Client: What am I starting from, and against what? The target is a bacterial diamine N-acetyltransferase, and this is the chain used: MATSEDIPVLVRLLEILFSQEEEFTPNGALQEQGLRAILSDPQIGEIMLAEEDGRPIGMVSLLYSVSTALGARVAILEDMVIDPARRGAGVGSALLARALQLCRERQCARVTLLTDARNAEARGFYEKFGFTQSTMIPLRLVLQGTSTP
The starting binder is a 77-residue minibinder: RVPLSTLRGKRRLALLVREYLGIGLATARRTLAQLRADPSATPEEIARQERLIRDIKEDYAATSREIADLERQIAAQ

Computed backbone of the complex, before any changes:
């Protein structure tokens, strides 16, 4: 499991993930702030760091909540990224399988993730491990930058 | 942290990967059966599930070979 000592490495891995996606510029200070919030409280979530020969090569974040419908803890899987130099060696599969097992150990009744609808490769990867498309769609309201004094 | 360095650790992770691929295979087969029973399902949706099942079977077999190889290496220690 990752600790606050791993934050510089986790920020680098997140930069890989975010640079591939978009119009958003990576922001190390915001990523560090978010990582500290998760790492400070295991009830908020946990972060797994994959290492090969002592070298960090990937990560995944698990965020926890409670489903009243299931009467149980549930997890959201986020920030799944593998160092591009290490892709194709089964690292992603191992990291995902271990994260799903951790969710079982934490008594999670469900694991949910969101992936870019345009990324058929990522969708296919998760579907190999039993993920299916939900009938629910995410709806999002951005609140930062909308409030005024 | 998830270490990927020891032979016994690699074997444990590969067994776990295979377990979850098995779950994925069962899920994909169930989805395919639902699509074949659904009049609104397109041939493309069905073909995609058939391809997914093939991909899972290939990965499952490759992982099983990796496990066998790791077991041989462990036994040689």
């Amino acid at each position: 499991m990752a600790t606050s000592e791993d934050i510089p490495v986790l920020v680098r891995l997140l930069e890989i993930l975010f640079s591939q996606e978009e119009e958003f510029t990576p922001n190390g200070a915001l990523q560090e702030q978010g990582l500290r919030a998760i790492l400070s409280d295991p009830q908020i979530g946990e972060i797994m760091l994959a290492e090969e020969d002592g070298r960090p090569i990937g990560m995944v974040s698990l965020l926890y909540s409670v489903s009243t419908a299931l009467g149980a803890r549930v997890a959201i899987l986020e920030d799944m990224v593998i160092d591009p130099a290490r892709r194709g060696a089964g690292v992603g599969s191992a990291l995902l399988a271990r994260a799903l097992q951790l969710c079982r150990e934490r008594q999670c009744a469900r694991v949910t993730l969101l992936t870019d609808a345009r990324n058929a490769e990522a969708r296919g990867f998760y579907e190999k491990f039993g993920f299916t498309q939900s009938t629910m769609i995410p709806l999002r309201l951005v609140l930062q930058g909308t409030s005024t004094p | 942290r998830v270490p990927l360095s020891t032979l016994r650790g690699k074997r444990r992770l590969a067994l776990l990967v295979r377990e979850y691929l098995g779950i994925g295979l069962a899920t994909a087969r169930r989805t395919l059966a639902q699509l074949r029973a659904d009049p609104s399902a397109t041939p493309e949706e069905i073909a995609r599930q058939e391809r997914l099942i093939r991909d899972i079977k290939e990965d499952y077999a490759a992982t099983s070979r990796e496990i066998a190889d790791l077991e041989r290496q462990i036994a040689a220690q």

Consultant: Everything said here about structure and binding comes out of computation; none of it has been measured at the bench. In the modelled complex, the binder lays two helices on a mostly helical patch of the target. One part of that patch runs from S93 to R104, the other from R123 to F129, with G130 and T132 in the loop beyond.

Client: Which binder residues touch it?

Consultant: On the binder's first helix, L13, L16, V17, Y20 and L21 supply most of the nonpolar contact. L16 sits over the target's A97, R98 and Q101, and Y20 reaches A97, L100, Q101, R104 and F129. E19 forms a salt bridge with the target's R104. On the second helix, L52 and I56 lie against K128, D59 forms a salt bridge with K128, and R48 pairs with E127 while sitting close to the like-charged R123. The binder's N-terminal loop adds R1, which forms salt bridges with the target's D6 and E51, and V2, which touches M48.

Client: Take T to V at position 27, near the end of the first helix. Does it leave predicted binding intact?

Consultant: Yes, essentially untouched, so the template stays as it is. T27 touches the target's G130, and V27 touches it too. The two side chains are similar in size, and the threonine makes no hydrogen bond to the target here, which probably explains why so little changes.

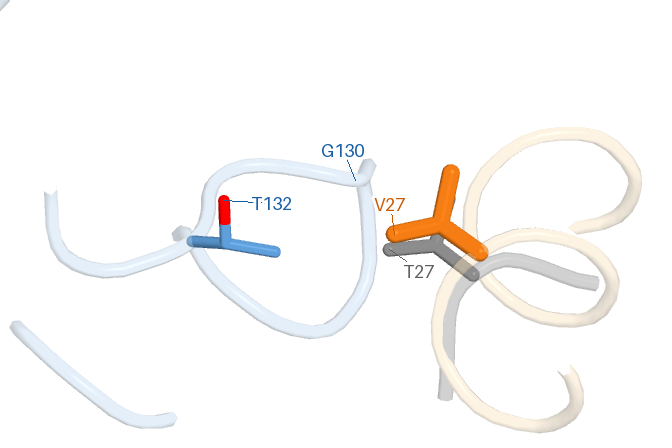
T27V in close-up, with the old side chain in gray, the new one in orange and the target's G130 and T132 in blue. Only one of the repeated predictions is pictured each time, with dashes for its possible hydrogen bonds; the description keeps to bonds found in a majority of the models.

Client: Next, L to D at position 52, on the second helix. Does this mutation sacrifice predicted binding strength?

Consultant: Yes, a large share of it, and the template keeps L52. The leucine lies against the target's E127 and K128. D52 ends up close to E127, acid beside acid, and its contact with K128 is gone. Trading a greasy side chain for a negative charge next to E127 is the likely reason.

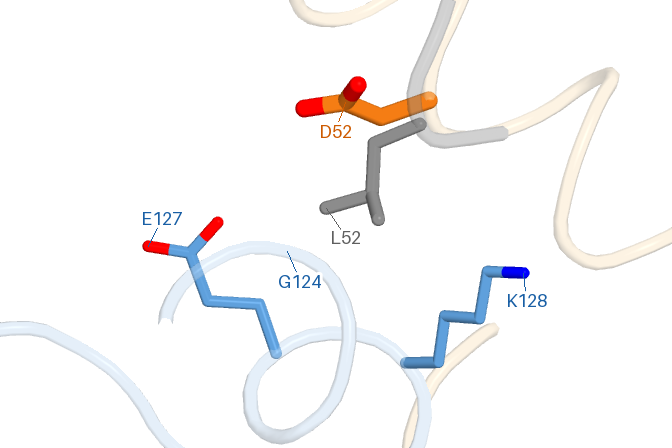
L52D in close-up, with the target's G124, E127 and K128.

Client: Now a pair: R to Y at position 1 and L to K at position 16. Your verdict on predicted binding: tighter, looser, or same?

Consultant: Far looser, and neither mutation is kept. Y1 still touches the target's L49 and E51, but the salt bridges to D6 and E51 disappear, along with a backbone hydrogen bond to M1. K16 keeps only Q101, where L16 also covers A97 and R98. A positive lysine near the target's R98 looks like a poor exchange, but the two changes come together, so the loss can't be divided between them.

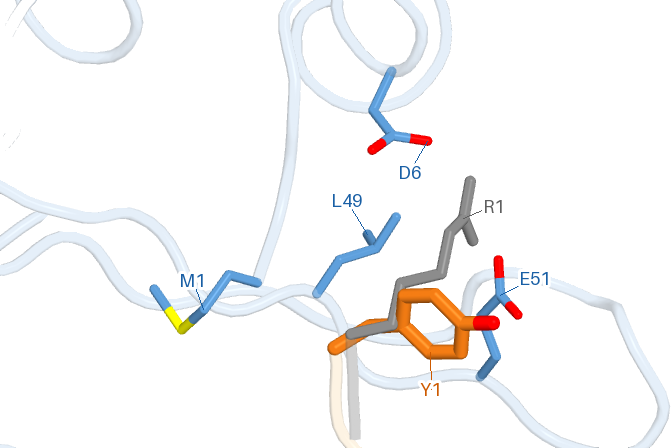
R1Y in close-up, with the target's M1, D6, L49 and E51.

Client: V to I at position 2, in the N-terminal loop. Is predicted binding left intact?

Consultant: Yes, it comes out about level, and V2 stays in the template. I2 keeps M48 and the backbone hydrogen bonds to the target's L49 and E51, and it also reaches L95 and R98. The contacts alone would suggest a gain, and they don't explain why none is predicted.

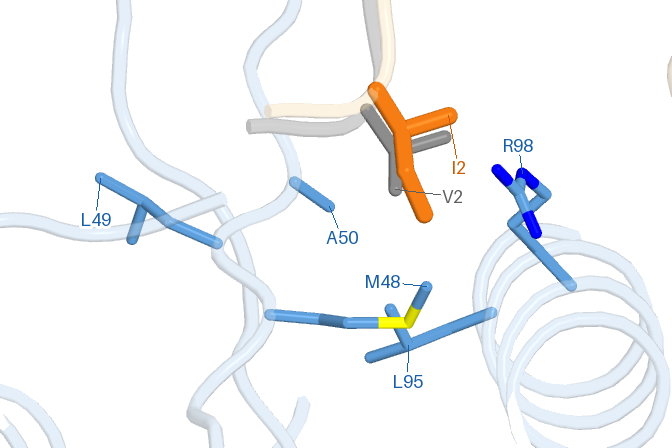
V2I in close-up, with the target's M48, L49, A50, L95 and R98.

Client: Another pair: Y to F at position 20 and R to Y at position 48. Is predicted strength sacrificed?

Consultant: No, strength is expected to improve, and this design becomes the new template. F20 gives up the tyrosine's hydrogen bonds to the target's Q101 and R104 and its contact with F129, but it still covers A97, L100, Q101 and R104. Y48 replaces a salt bridge to E127 with a hydrogen bond and no longer puts a positive charge beside R123. Either change could be responsible. One possible reading is that a ring without a hydroxyl suits the largely nonpolar spot under position 20.

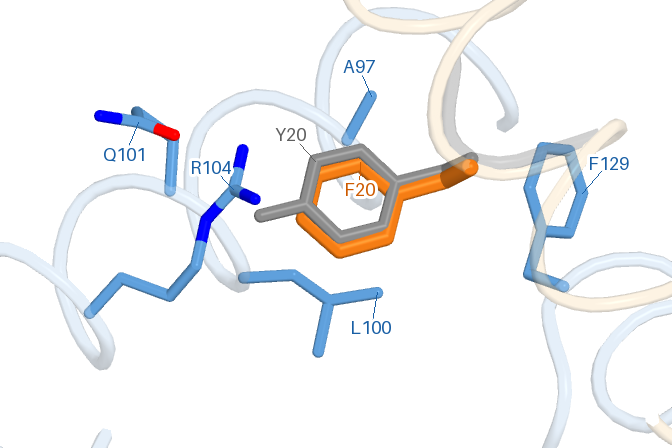
Y20F in close-up, with the target's A97, L100, Q101, R104 and F129.

Client: On that template, R to H at position 1 together with I to V at position 56. Tighter, looser, or same?

Consultant: About the same by prediction, so the template doesn't change. H1 swaps the arginine's salt bridges to the target's D6 and E51 for hydrogen bonds to the same two residues, and V56 still touches K128. V2 and L4 each lose a backbone hydrogen bond to E51, apparently at little cost. Both substitutes do much the same job as the originals, which may be why the ranking holds.

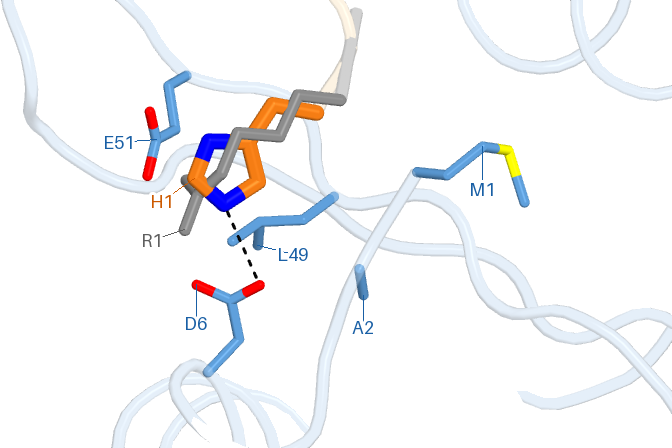
R1H in close-up, with the target's M1, A2, D6, L49 and E51.

Client: L to F at position 4 and S to R at position 5, where the first helix begins. Is predicted binding intact?

Consultant: Yes, roughly unchanged, and neither mutation is adopted. L4 touches the target's I57 and V91; F4 keeps V91 and picks up A94 instead of I57. S5 hydrogen-bonds to D53, at both its side chain and its backbone, while R5 settles on nothing in particular. The new contact at position 4 may offset the loss at position 5, though the pair can't show that.

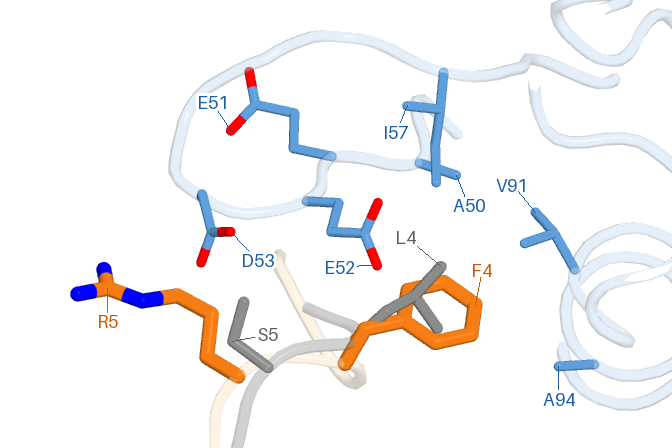
L4F and S5R in close-up, with the target's A50, E51, E52, D53, I57, V91 and A94.

Client: L to M at position 21, on the first helix. Does that sacrifice predicted strength?

Consultant: No, strength is preserved, near enough, and L21 remains. The leucine touches the target's K128 and F129, and M21 holds on to F129 only. Methionine is also nonpolar and of similar bulk, so it probably fills the place about as well.

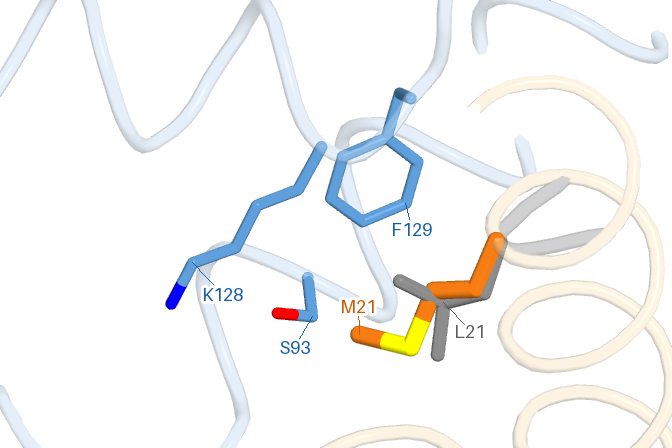
L21M in close-up, with the target's S93, K128 and F129.

Client: F to L at position 20 with L to R at position 52. What is the verdict on predicted binding?

Consultant: Much looser, and the template stands. The model doesn't settle on a trustworthy placement for this design, so there are no new contacts to interpret. What is at stake is clear from the template: F20 covers the target's A97, L100, Q101 and R104, and L52 covers E127 and K128. Putting a positive charge beside K128 may hurt, but the loss of the aromatic ring could matter just as much.

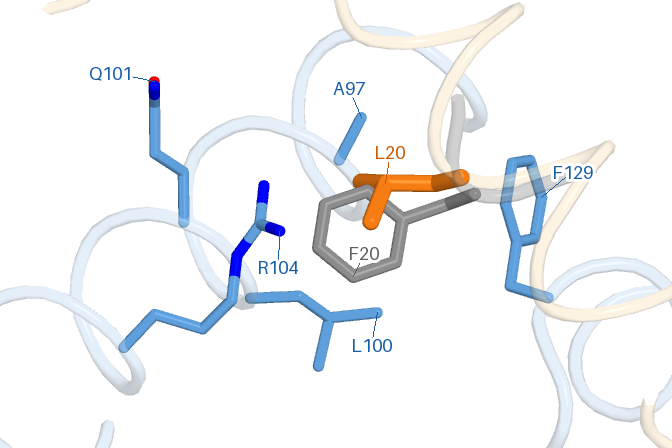
F20L in close-up, with the target's A97, L100, Q101, R104 and F129.

Client: Position 20 goes from F back to Y, and position 16 goes from L to V. Does predicted binding survive intact?

Consultant: No, it is badly impaired, and both mutations are dropped. Y20 recovers its hydrogen bonds to the target's Q101 and R104 and its contact with F129, so more contacts at that position don't rescue the design. V16 reaches only A97, where L16 also covers R98 and Q101. The shorter side chain is a plausible culprit, but the tyrosine may contribute too.

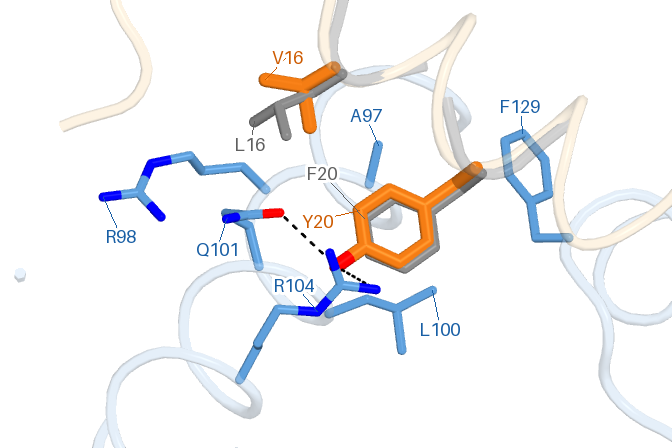
F20Y and L16V in close-up, with the target's A97, R98, L100, Q101, R104 and F129.

Client: S to E at position 5, by itself. Is predicted strength sacrificed?

Consultant: Yes, plainly, and S5 stays. The serine's hydrogen bonds to the target's D53 vanish, E5 finds no lasting partner, and V2 and L4 each lose a backbone hydrogen bond to E51. The likely trouble is a negative charge brought toward an acidic stretch, E51 to D53. That fits with arginine being tolerated here, at least alongside F4.

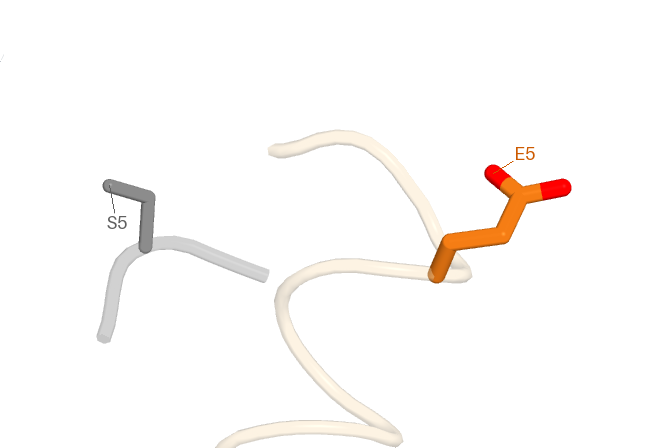
S5E in close-up, with the old binder laid onto the new pose and no target residue close enough to be drawn.

Client: L to P at position 21. Tighter, looser, or same?

Consultant: Far looser in the prediction, and the leucine is retained. No reliable pose emerges, so the contacts of L21 with the target's K128 and F129 have no dependable replacement. Proline tends to break a helix, and position 21 lies within one, so the damage probably goes beyond a single side chain.

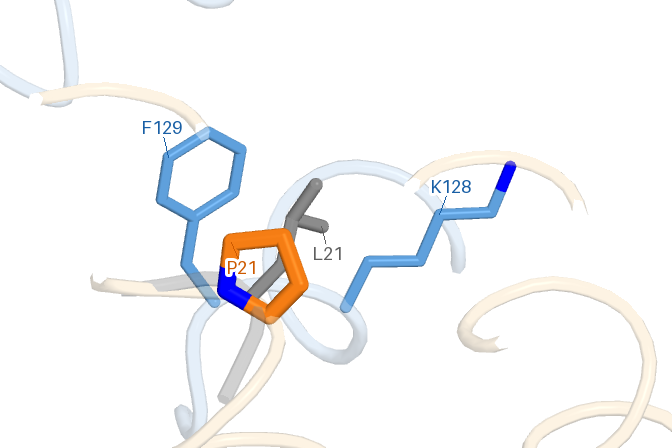
L21P in close-up, with the target's K128 and F129.

Client: L to D at position 13, toward the start of the contact surface on the first helix. Does predicted binding stay intact?

Consultant: Yes, and the mutation improves it, so D13 enters the template. L13 rests against the target's A94 and R98. D13 still touches both and adds a salt bridge to R98, while V17 loses its contact with A97. A negative charge facing a positive one is the probable source of the gain.

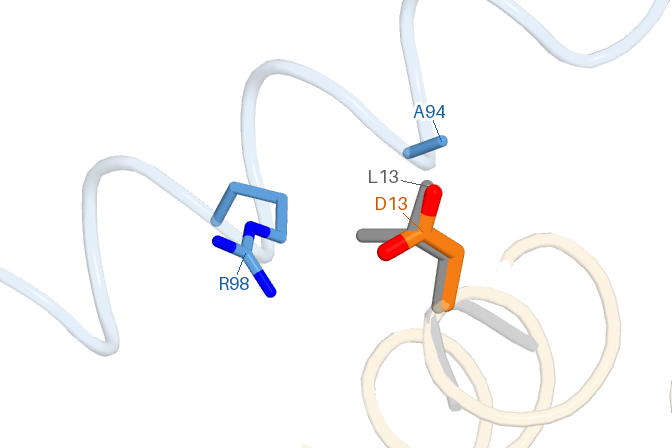
L13D in close-up, with the target's A94 and R98.

Client: E to Q at position 19 and F to P at position 20. Is predicted strength sacrificed?

Consultant: Yes, heavily, and the template keeps E19 and F20. Q19 has no charge and loses the salt bridge to the target's R104. P20 touches only F129, and nearby D13 and L16 lose contacts as well. Proline in mid-helix is the likelier main cause, though the pair doesn't isolate it.

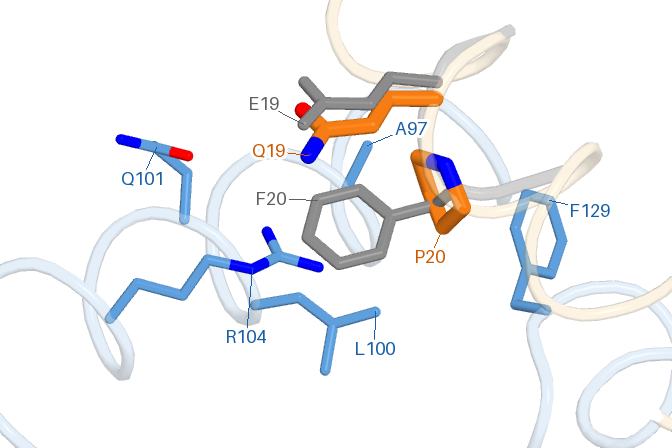
F20P and E19Q in close-up, with the target's A97, L100, Q101, R104 and F129.

Client: V to W at position 17, in the middle of that helix. What is the verdict?

Consultant: Much looser by prediction, so V17 stays. W17 touches the target's S93, K128 and F129 but loses A94. Around it, F20 gives up Q101, and L21 loses both K128 and F129. The tryptophan is probably too large for this space and pushes its neighbours off their places.

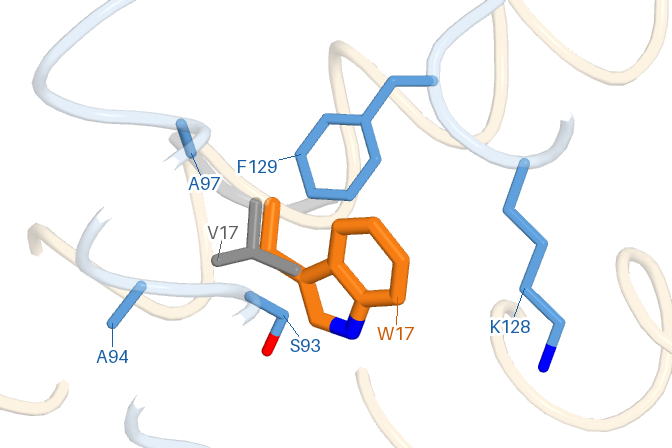
V17W in close-up, with the target's S93, A94, A97, K128 and F129.

Client: Y to R at position 48, which restores the original residue. Is predicted binding left intact?

Consultant: Yes, close to unchanged, and the template keeps Y48. R48 regains its salt bridge to the target's E127 but again sits against the like-charged R123, and those effects may roughly cancel. This also suggests that F20 accounts for most of the earlier gain from the pair, although the template now carries D13 as well.

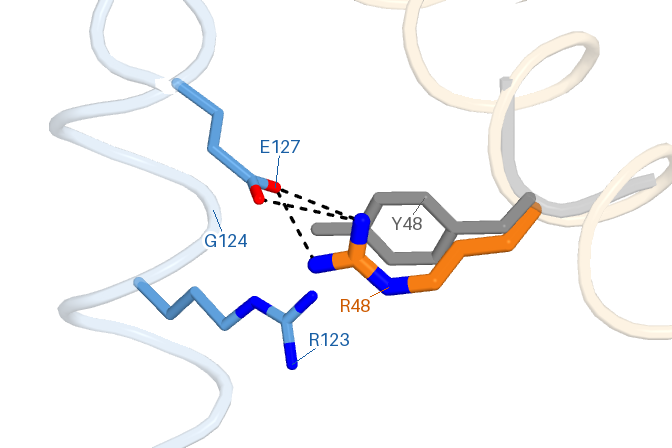
Y48R in close-up, with the target's R123, G124 and E127.

Client: Which design ends up best?

Consultant: The template with D13, F20 and Y48, which is predicted to be far better than the starting design: RVPLSTLRGKRRDALLVREFLGIGLATARRTLAQLRADPSATPEEIAYQERLIRDIKEDYAATSREIADLERQIAAQ

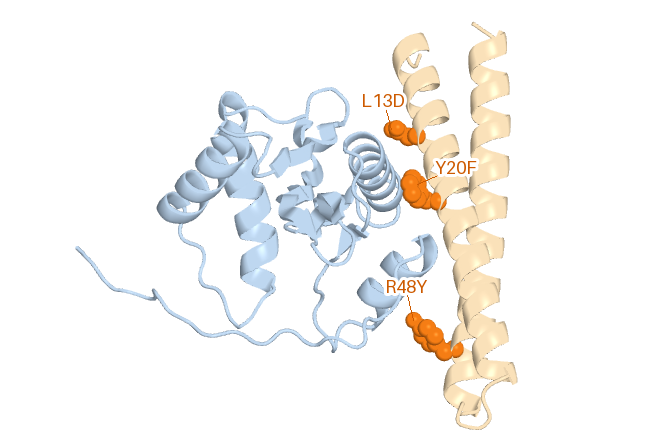
The whole final complex, with the target in pale blue, the binder in pale orange and the side chains that differ from the start as orange spheres.

Client: So what does this target want from a binder?

Consultant: The predictions favor a first helix that is nonpolar where it meets the target's A97, L100 and F129 and acidic where it meets the arginines. Position 20 favors phenylalanine; every design with another residue there ranks lower, though always with a second change involved. Position 16 favors leucine, with lysine and valine both appearing only in poor pairs. Position 17 needs something small, such as valine, and position 21 accepts leucine or methionine but not proline. Aspartate at 13 answers the target's R98, and glutamate at 19 pairs with R104, though its own worth is never isolated.

On the second helix, position 52 should stay greasy: aspartate fails there alone, and arginine fails in a pair. Position 48 accepts tyrosine or arginine facing E127, and D59 pairs with K128. At the N-terminal end, keep negative charge away from the target's E51 to D53. Above all, avoid proline within the first helix, oversized side chains at 17, and charges placed beside their own kind.